The binder covers a mostly helical surface of a MarR family transcriptional regulator from Brachybacterium. A long target helix presents charged and nonpolar side chains side by side, and next to it lies a hydrophobic patch edged by exposed backbone. The binder is a 74-residue miniprotein with three helices. All structures and binding effects here are computed, so however plausible, they remain unmeasured predictions.

Target: MLYRMMEAFDALVRTETELWNLVESDLRDAGAAGLGTLQSLRVLHRREGRGRVRDLCDELAITTGAASKLTDRLEGAGLIARAPHPEDRRSSLLQLTPEGEDVRVTGEERARALIGQVIEPEDAASLEAVLERIRTRISEAEPAS

Starting binder: MSVVEEALERAKELFDGFIESQLESGSDDADEAVETAKELIEIIEEIESDDGLSEEDKYDAAHPILHKLRFLLQ

Co-folded model of the target and the binder:
């Protein structure tokens, strides 16, 4: 097993791009919200009403500025609402509206069905495990904050 | 067609759809997003056309930019 790390990196980038394009194309053809919107709503849904702009930064790997502008657009589209943080008045909680939940559920059902056609359950479990180990090593390689 | 060329075509389609959506809303905030997206698309075009890069180098360079467009054009 020699120096296959660069080939694996190339395969990861290419596969992610191809999978994203496949799902995005399907959502667009169905008249659904785009995949970027879906993924954003999924991040906030997993936070169970306690999501913040930082969660978008961390989970989507985007800058704070980009996440803030994304938040403004999602709010303007009526998909999320801001609520005051009960313990930190300088921050807001980002919560899905009923319309945002409908968009999330619909888009997630379509994405799950399509992704399930190209990723077998056993492969999904193995991939998730490998990717989580890599993410841990990336975190260990970063400078201490 | 390469992965980068396909991604570039998709980005341009998202851009056209975003423009049409924003014209219906009349939002001034859209002008800034439109200008940023144009700049990012131009960078991807420069990467795609760089004969000095392998296909792997092209999509490794273009991917972070595509990632930005994914969340800008929402």
């Amino acid at each position: 097993m020699l120096y296959r790390m660069m080939e694996a990196f190339d395969a990861l980038v290419r596969t992610e791009t191809e999978l994203w394009n496949l799902v995005e194309s399907d959502l667009r053809d169905a008249g659904a919200a785009g995949l970027g919107t879906l993924q954003s709503l999924r991040v906030l849904h997993r936070r169970e009403g306690r999501g913040r702009v930082r969660d978008l930064c961390d989970e989507l790997a985007i800058t704070t500025g980009a996440a803030s502008k994304l938040t403004d657009r999602l709010e303007g589209a009526g998909l999320i609402a801001r609520a005051p943080h009960p313990e930190d008045r300088r921050s807001s909680l980002l919560q899905l509206t009923p319309e945002g939940e409908d968009v999330r559920v619909t888009g997630e059902e379509r994405a799950r069905a399509l992704i399930g056609q190209v990723i077998e359950p056993e492969d999904a479990a193995s991939l998730e495990a490998v990717l989580e180990r890599i993410r841990t090593r990336i975190s260990e390689a970063e400078p201490a904050s | 067609m390469s992965v980068v060329e396909e991604a570039l075509e998709r980005a341009k389609e998202l851009f056209d759809g975003f423009i049409e959506s924003q014209l219906e809303s009349g939002s001034d905030d859209a002008d800034e997003a439109v200008e940023t997206a144009k700049e990012l698309i131009e960078i991807i075009e420069e990467i795609e056309s760089d004969d000095g890069l392998s296909e792997e180098d092209k999509y490794d360079a273009a991917h972070p930019i595509l990632h930005k467009l994914r969340f800008l054009l929402q």

Each round mutates the template, meaning the best design so far, and is judged against it.

The first round pairs H63I with Q74N. Binder H63, on helix 3, rests on target V13 and hydrogen-bonds to E16, while the terminal Q74 lies against target G36 and hydrogen-bonds to T37. With these mutations, binding would probably be compromised. No reliable pose emerges. Isoleucine cannot make histidine's hydrogen bond and asparagine has less reach than glutamine, so either could be responsible.

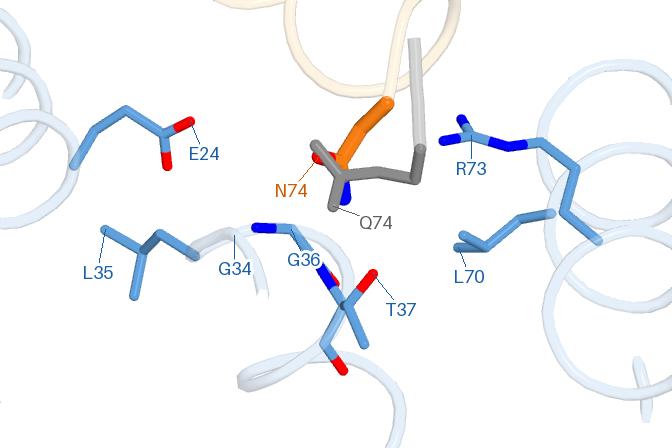
Q74N near target G36 and T37, with the old side chain gray, the new one orange and target residues blue. Each close-up shows one of several predicted models, with close polar atoms joined by dashes; the text goes by what most predictions agree on, which may be fewer bonds.

Next come L14I, F71M and L72I. Binder L14 grazes target E24, F71 nestles among target W20, G36, L60, I62 and L70, and the backbones of F71 and L72 hydrogen-bond to target R73. The predicted result is a setback. The complex cannot be placed with confidence. Methionine may fill the patch less well than a ring, and β-branched isoleucines may strain the helices.

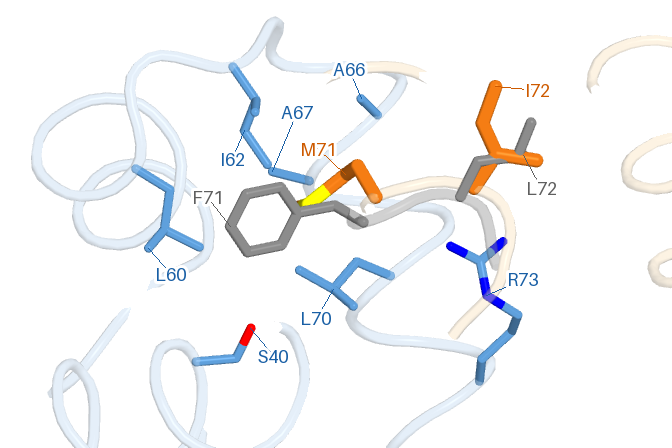
F71M and L72I, overlaid on the template's pose, near target L60, I62, L70 and R73.

Round three makes V3Y, R10Q and D60V. Binder V3 touches target R14, T17 and E18. Binder R10 sits near the like-charged target R28, and D60 lies on target F9 near the like-charged D10. The computed outcome is essentially no change. Q10 meets target N21, V60 only brushes D10, and Y3 has no lasting contact. Relief from repulsion may be offset by lost packing.

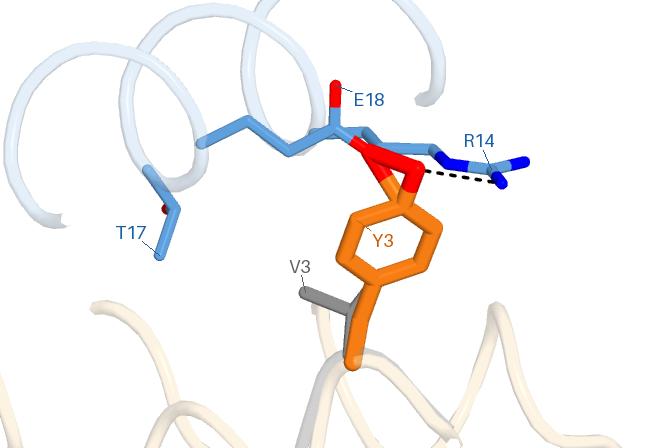
V3Y beside target R14, T17 and E18.

E13R and R70E reverse two charges. Binder E13 forms a salt bridge with target R28, and R70 forms one with target E16 while leaning on W20. This binder is predicted to engage less tightly than the template. It finds no dependable pose, plausibly because both mutations turn attraction into repulsion.

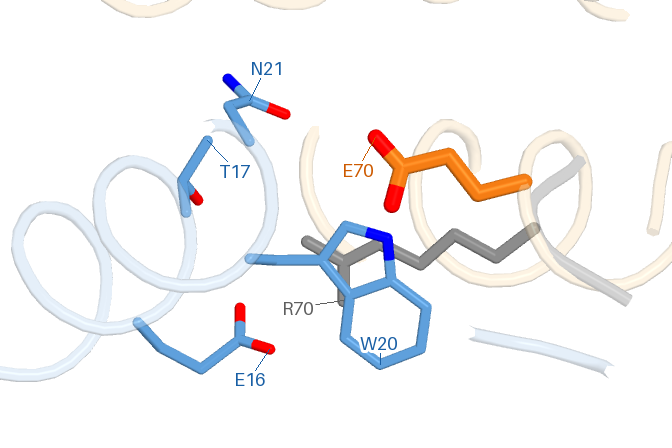
R70E, overlaid on the template's pose, near target E16 and W20.

Round five combines E56N, where the binder touches target D10, with Q74K, at the hydrogen bonds to target T37. The variant behaves in the model as a compromised binder. Its placement is uncertain. Lysine lacks glutamine's ability to both donate and accept hydrogen bonds, though the shorter side chain at 56 may also matter.

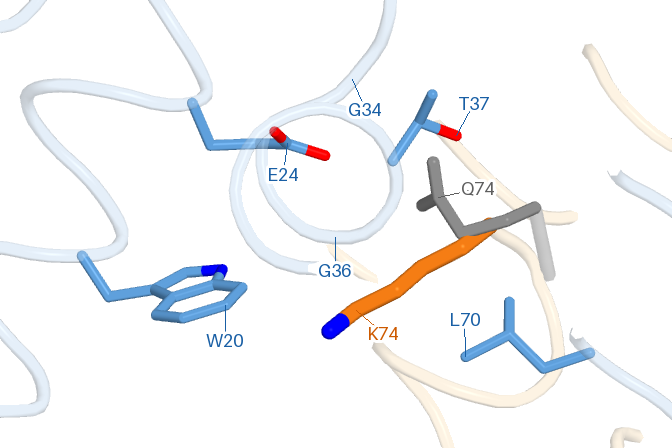
Q74K, overlaid on the template's pose, near target G36 and T37.

R10L and D60L revisit the binder charges facing target R28 and D10. When they are introduced, binding is expected to improve greatly, and the variant becomes the template. Binder L10 packs against target N21, E24 and S25, and binder L60 against target F9 and V13. Elsewhere, binder L14 settles on E24, E55 pairs with R14 and H67 reaches the backbone of A61, while E56 draws away from D10. Round three also removed both charges without benefit, so leucine's packing probably matters, although V3Y clouds that comparison.

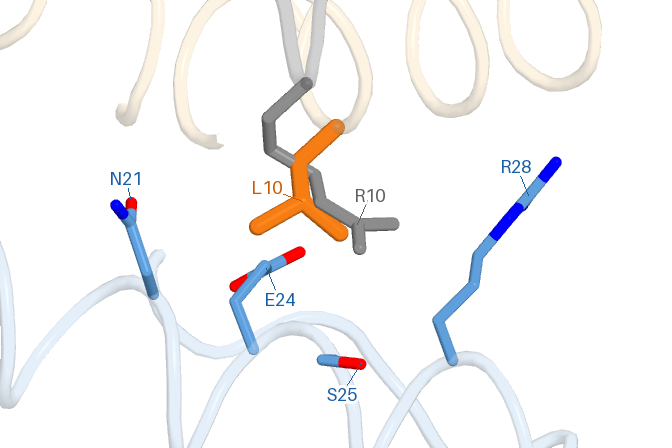
R10L among target N21, E24, S25 and R28.

Round seven tries H67L and Q74I. Binder H67 hydrogen-bonds to the backbone of target L60 and A61, and Q74 to target T37. With this pair, binding would probably be severely compromised. L67 loses steady contact, and I74 lies against target G36, T37, L70 and L74 without hydrogen bonding. The bridge from binder E55 to R14 also goes, and E56 approaches the like-charged D10. Nonpolar packing seems a poor substitute for these polar anchors.

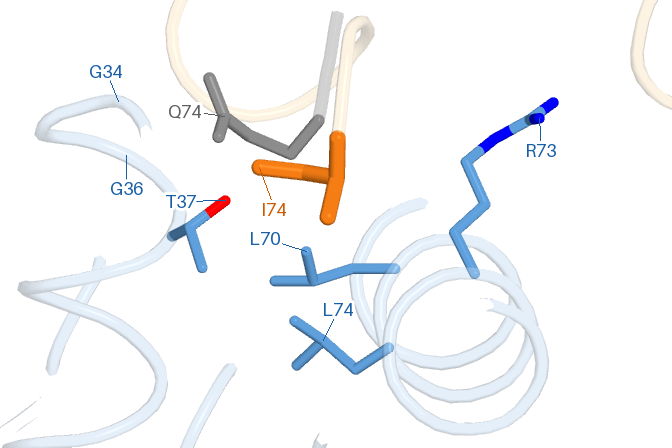
Q74I near target G36, T37, L70 and L74.

E6T, L60W and F71H follow. Binder E6 touches target N21, binder L60 covers target F9 and V13, and F71 occupies the hydrophobic patch. The prediction amounts to a major setback. No convincing pose remains. Tryptophan may be too bulky for its site and histidine too polar for the patch, but the three effects cannot be separated.

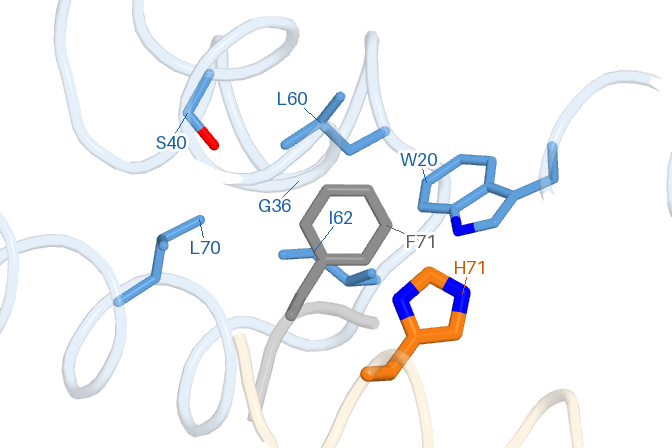
F71H among target W20, L60, I62 and L70.

The ninth round makes D29Y, in a binder loop with no steady target contact, and E55Q, at the salt bridge to target R14. The modelled outcome is a steep decline. Y29 barely reaches target R73, and Q55 loses contact. The missing bridge may contribute, but the contacts do not explain so large a drop.

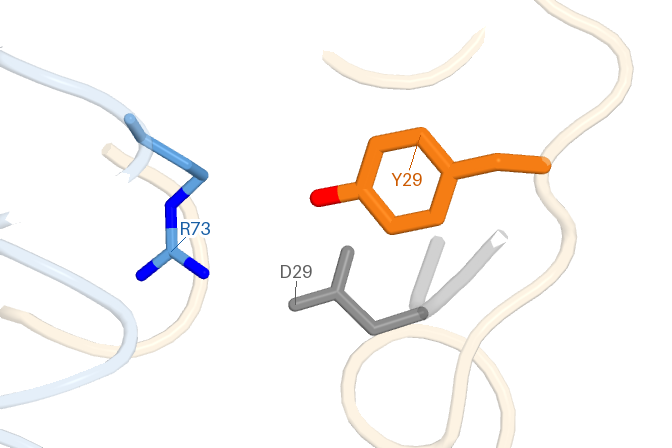
D29Y near target R73, with the old binder overlaid on the new pose.

V3T, Y59Q and H67W come next. Binder V3 lies on target T17 and E18, Y59 spans target D10, V13 and R14, and H67 bonds to the target's loop backbone. This binder is predicted to hold less tightly than the template. T3 adds a hydrogen bond to E18, but Q59 keeps only R14. W67 packs against target W20 and L60, retaining the backbone bond to L60 but losing A61, and binder E55 loses its bridge. Reduced cover of V13 and the missing polar links may outweigh the additions.

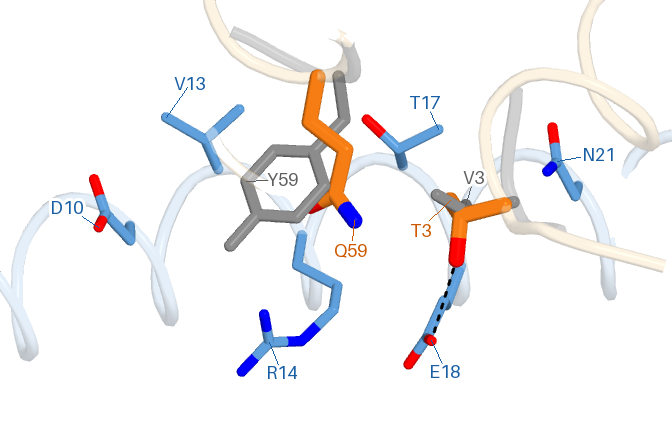
V3T and Y59Q along target D10, V13, R14, T17, E18 and N21.

Round eleven applies L10N and L60M to the binder leucines lying on target N21, E24 and S25 and on target F9 and V13. The variant is modelled as a weaker binder. M60 keeps the same partners. N10 hydrogen-bonds to S25 and R28 but packs only against E24, which binder L14 now leaves. Exposed hydrogen bonds compete with water and may not repay the lost packing, though methionine's flexibility could also cost something.

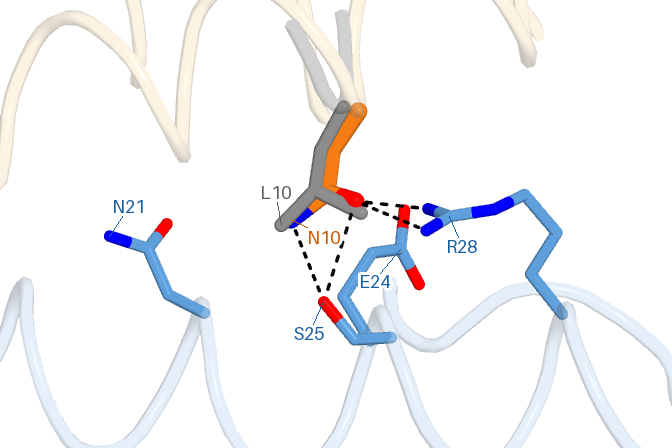
L10N beside target N21, E24, S25 and R28.

F18W, Q22Y and F71G alter binder F18, which rests on target R73, Q22, which skims it, and F71 in the hydrophobic patch. Once they are introduced, binding is expected to weaken sharply. The pose becomes unreliable. Glycine would leave the patch empty and loosen the helix, while larger rings may crowd R73.

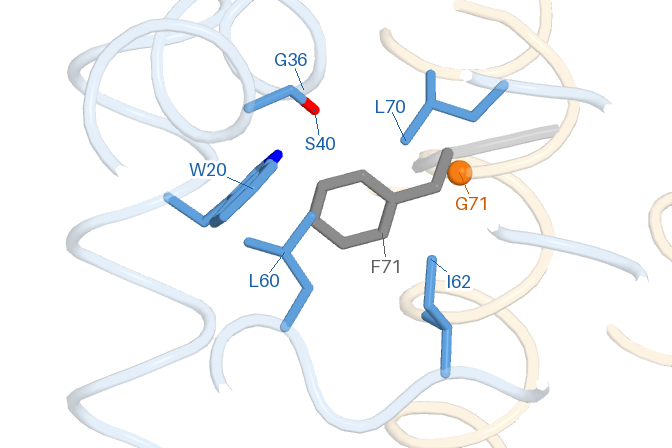
F71G, overlaid on the template's pose, among target W20, L60, I62 and L70.

Round thirteen pairs E56M with Y59L. Binder E56 only grazes target D10, and Y59 covers target D10, V13 and R14. With these mutations, binding would probably be improved, and they are carried forward. M56 packs against D10, and L59 against V13, R14 and T17. Removing an acid near D10 and fitting leucine along the target helix are both plausible gains. Binder L14's contact with E24 and E55's bridge to R14 disappear, so that bridge seems dispensable.

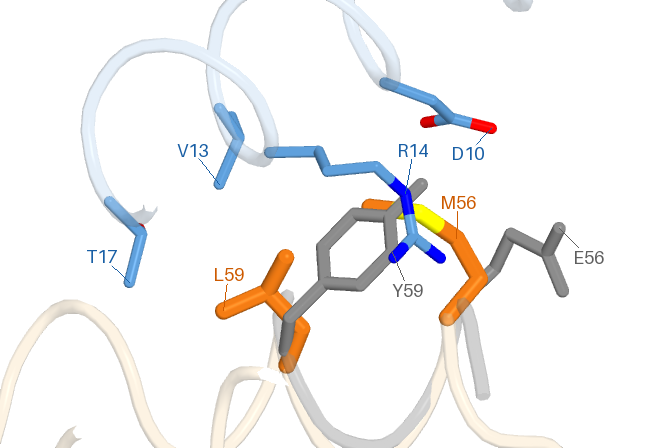
E56M and Y59L against target D10, V13, R14 and T17.

G17D, A33N and V34I change positions with little prior contact: binder A33, on helix 2, brushes target R73, while G17 and V34 have no steady partner. The predicted result is an improvement, and all three join the template. D17 forms a salt bridge with target R28, and N33 hydrogen-bonds to target K69, which loses its bridge to binder E32. I34 stays off the target. The new polar pairings probably help, though none is tested alone.

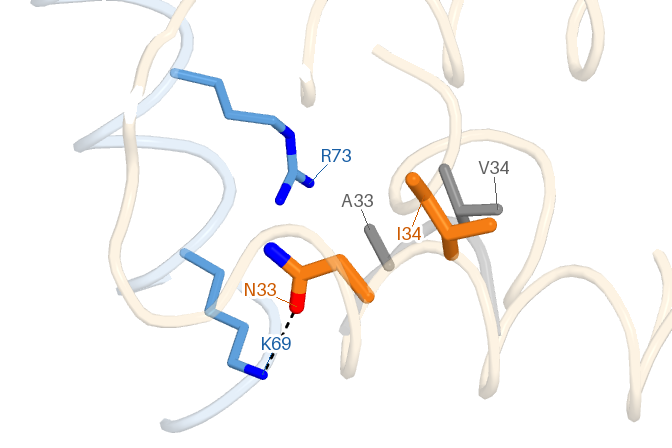
A33N and V34I near target K69 and R73.

Round fifteen makes E6L, D17E and R70H. Binder E6 touches target N21, D17 pairs with target R28, and R70 pairs with target E16 while resting on W20. The computed outcome is a decline. L6 and E17 keep their partners, although binder E13 stops packing against R28. H70 packs against W20 and hydrogen-bonds to it but gives up E16. That lost salt bridge is a likely cause, consistent with the round containing R70E.

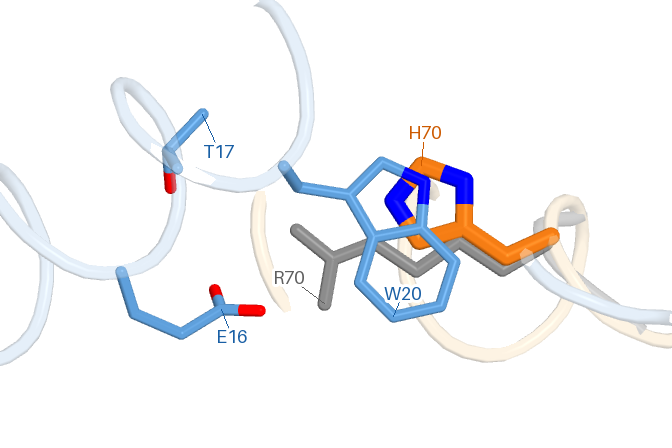
R70H near target E16, T17 and W20.

D17A and L72G act on the binder's bridge to target R28 and its backbone hydrogen bond to target R73. This binder is predicted to engage far less tightly than the template. A17 loses contact and G72 hardly reaches R73. Binder Q74 picks up target A66, but V3 slips from T17 and N21, and L10 from S25. The lost bridge and a floppier helix end may together shift the whole binder.

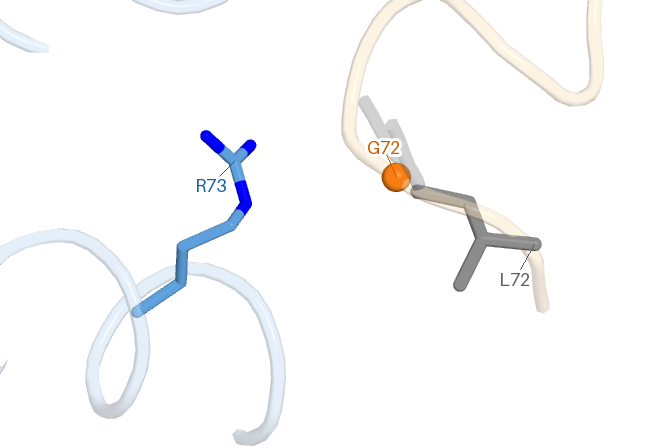
L72G beside target R73.

The best design comes from round fourteen and carries R10L, G17D, A33N, V34I, E56M, Y59L and D60L. Its modelled interface is confident, and it is predicted to bind far better than the start.

Final binder: MSVVEEALELAKELFDDFIESQLESGSDDADENIETAKELIEIIEEIESDDGLSEMDKLLAAHPILHKLRFLLQ

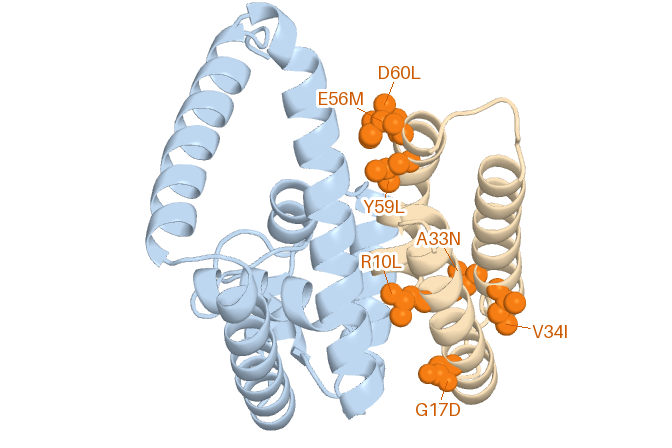
The final complex, with the target pale blue, the binder pale orange and side chains that differ from the start as orange spheres.

The predictions favor medium-sized nonpolar side chains along the target's long helix: leucine at binder positions 10, 59 and 60, and methionine at 56. They favor acids at binder 13 and 17 facing target R28, arginine at 70 facing target E16, and phenylalanine at 71 in the patch formed by target L60, I62 and L70. Around this packing they favor hydrogen bonds from binder H63 to target E16, H67 to the loop backbone, Q74 to T37 and N33 to K69, with L72 kept so that the helix end meets target R73.

They disfavor like charges near target D10, E16 and R28, hydrophobic replacements for the polar anchors, a smaller or more polar residue at binder 71, and glycine at the end of helix 3. Every round changes several residues at once, so these preferences are better supported as combinations than as single mutations.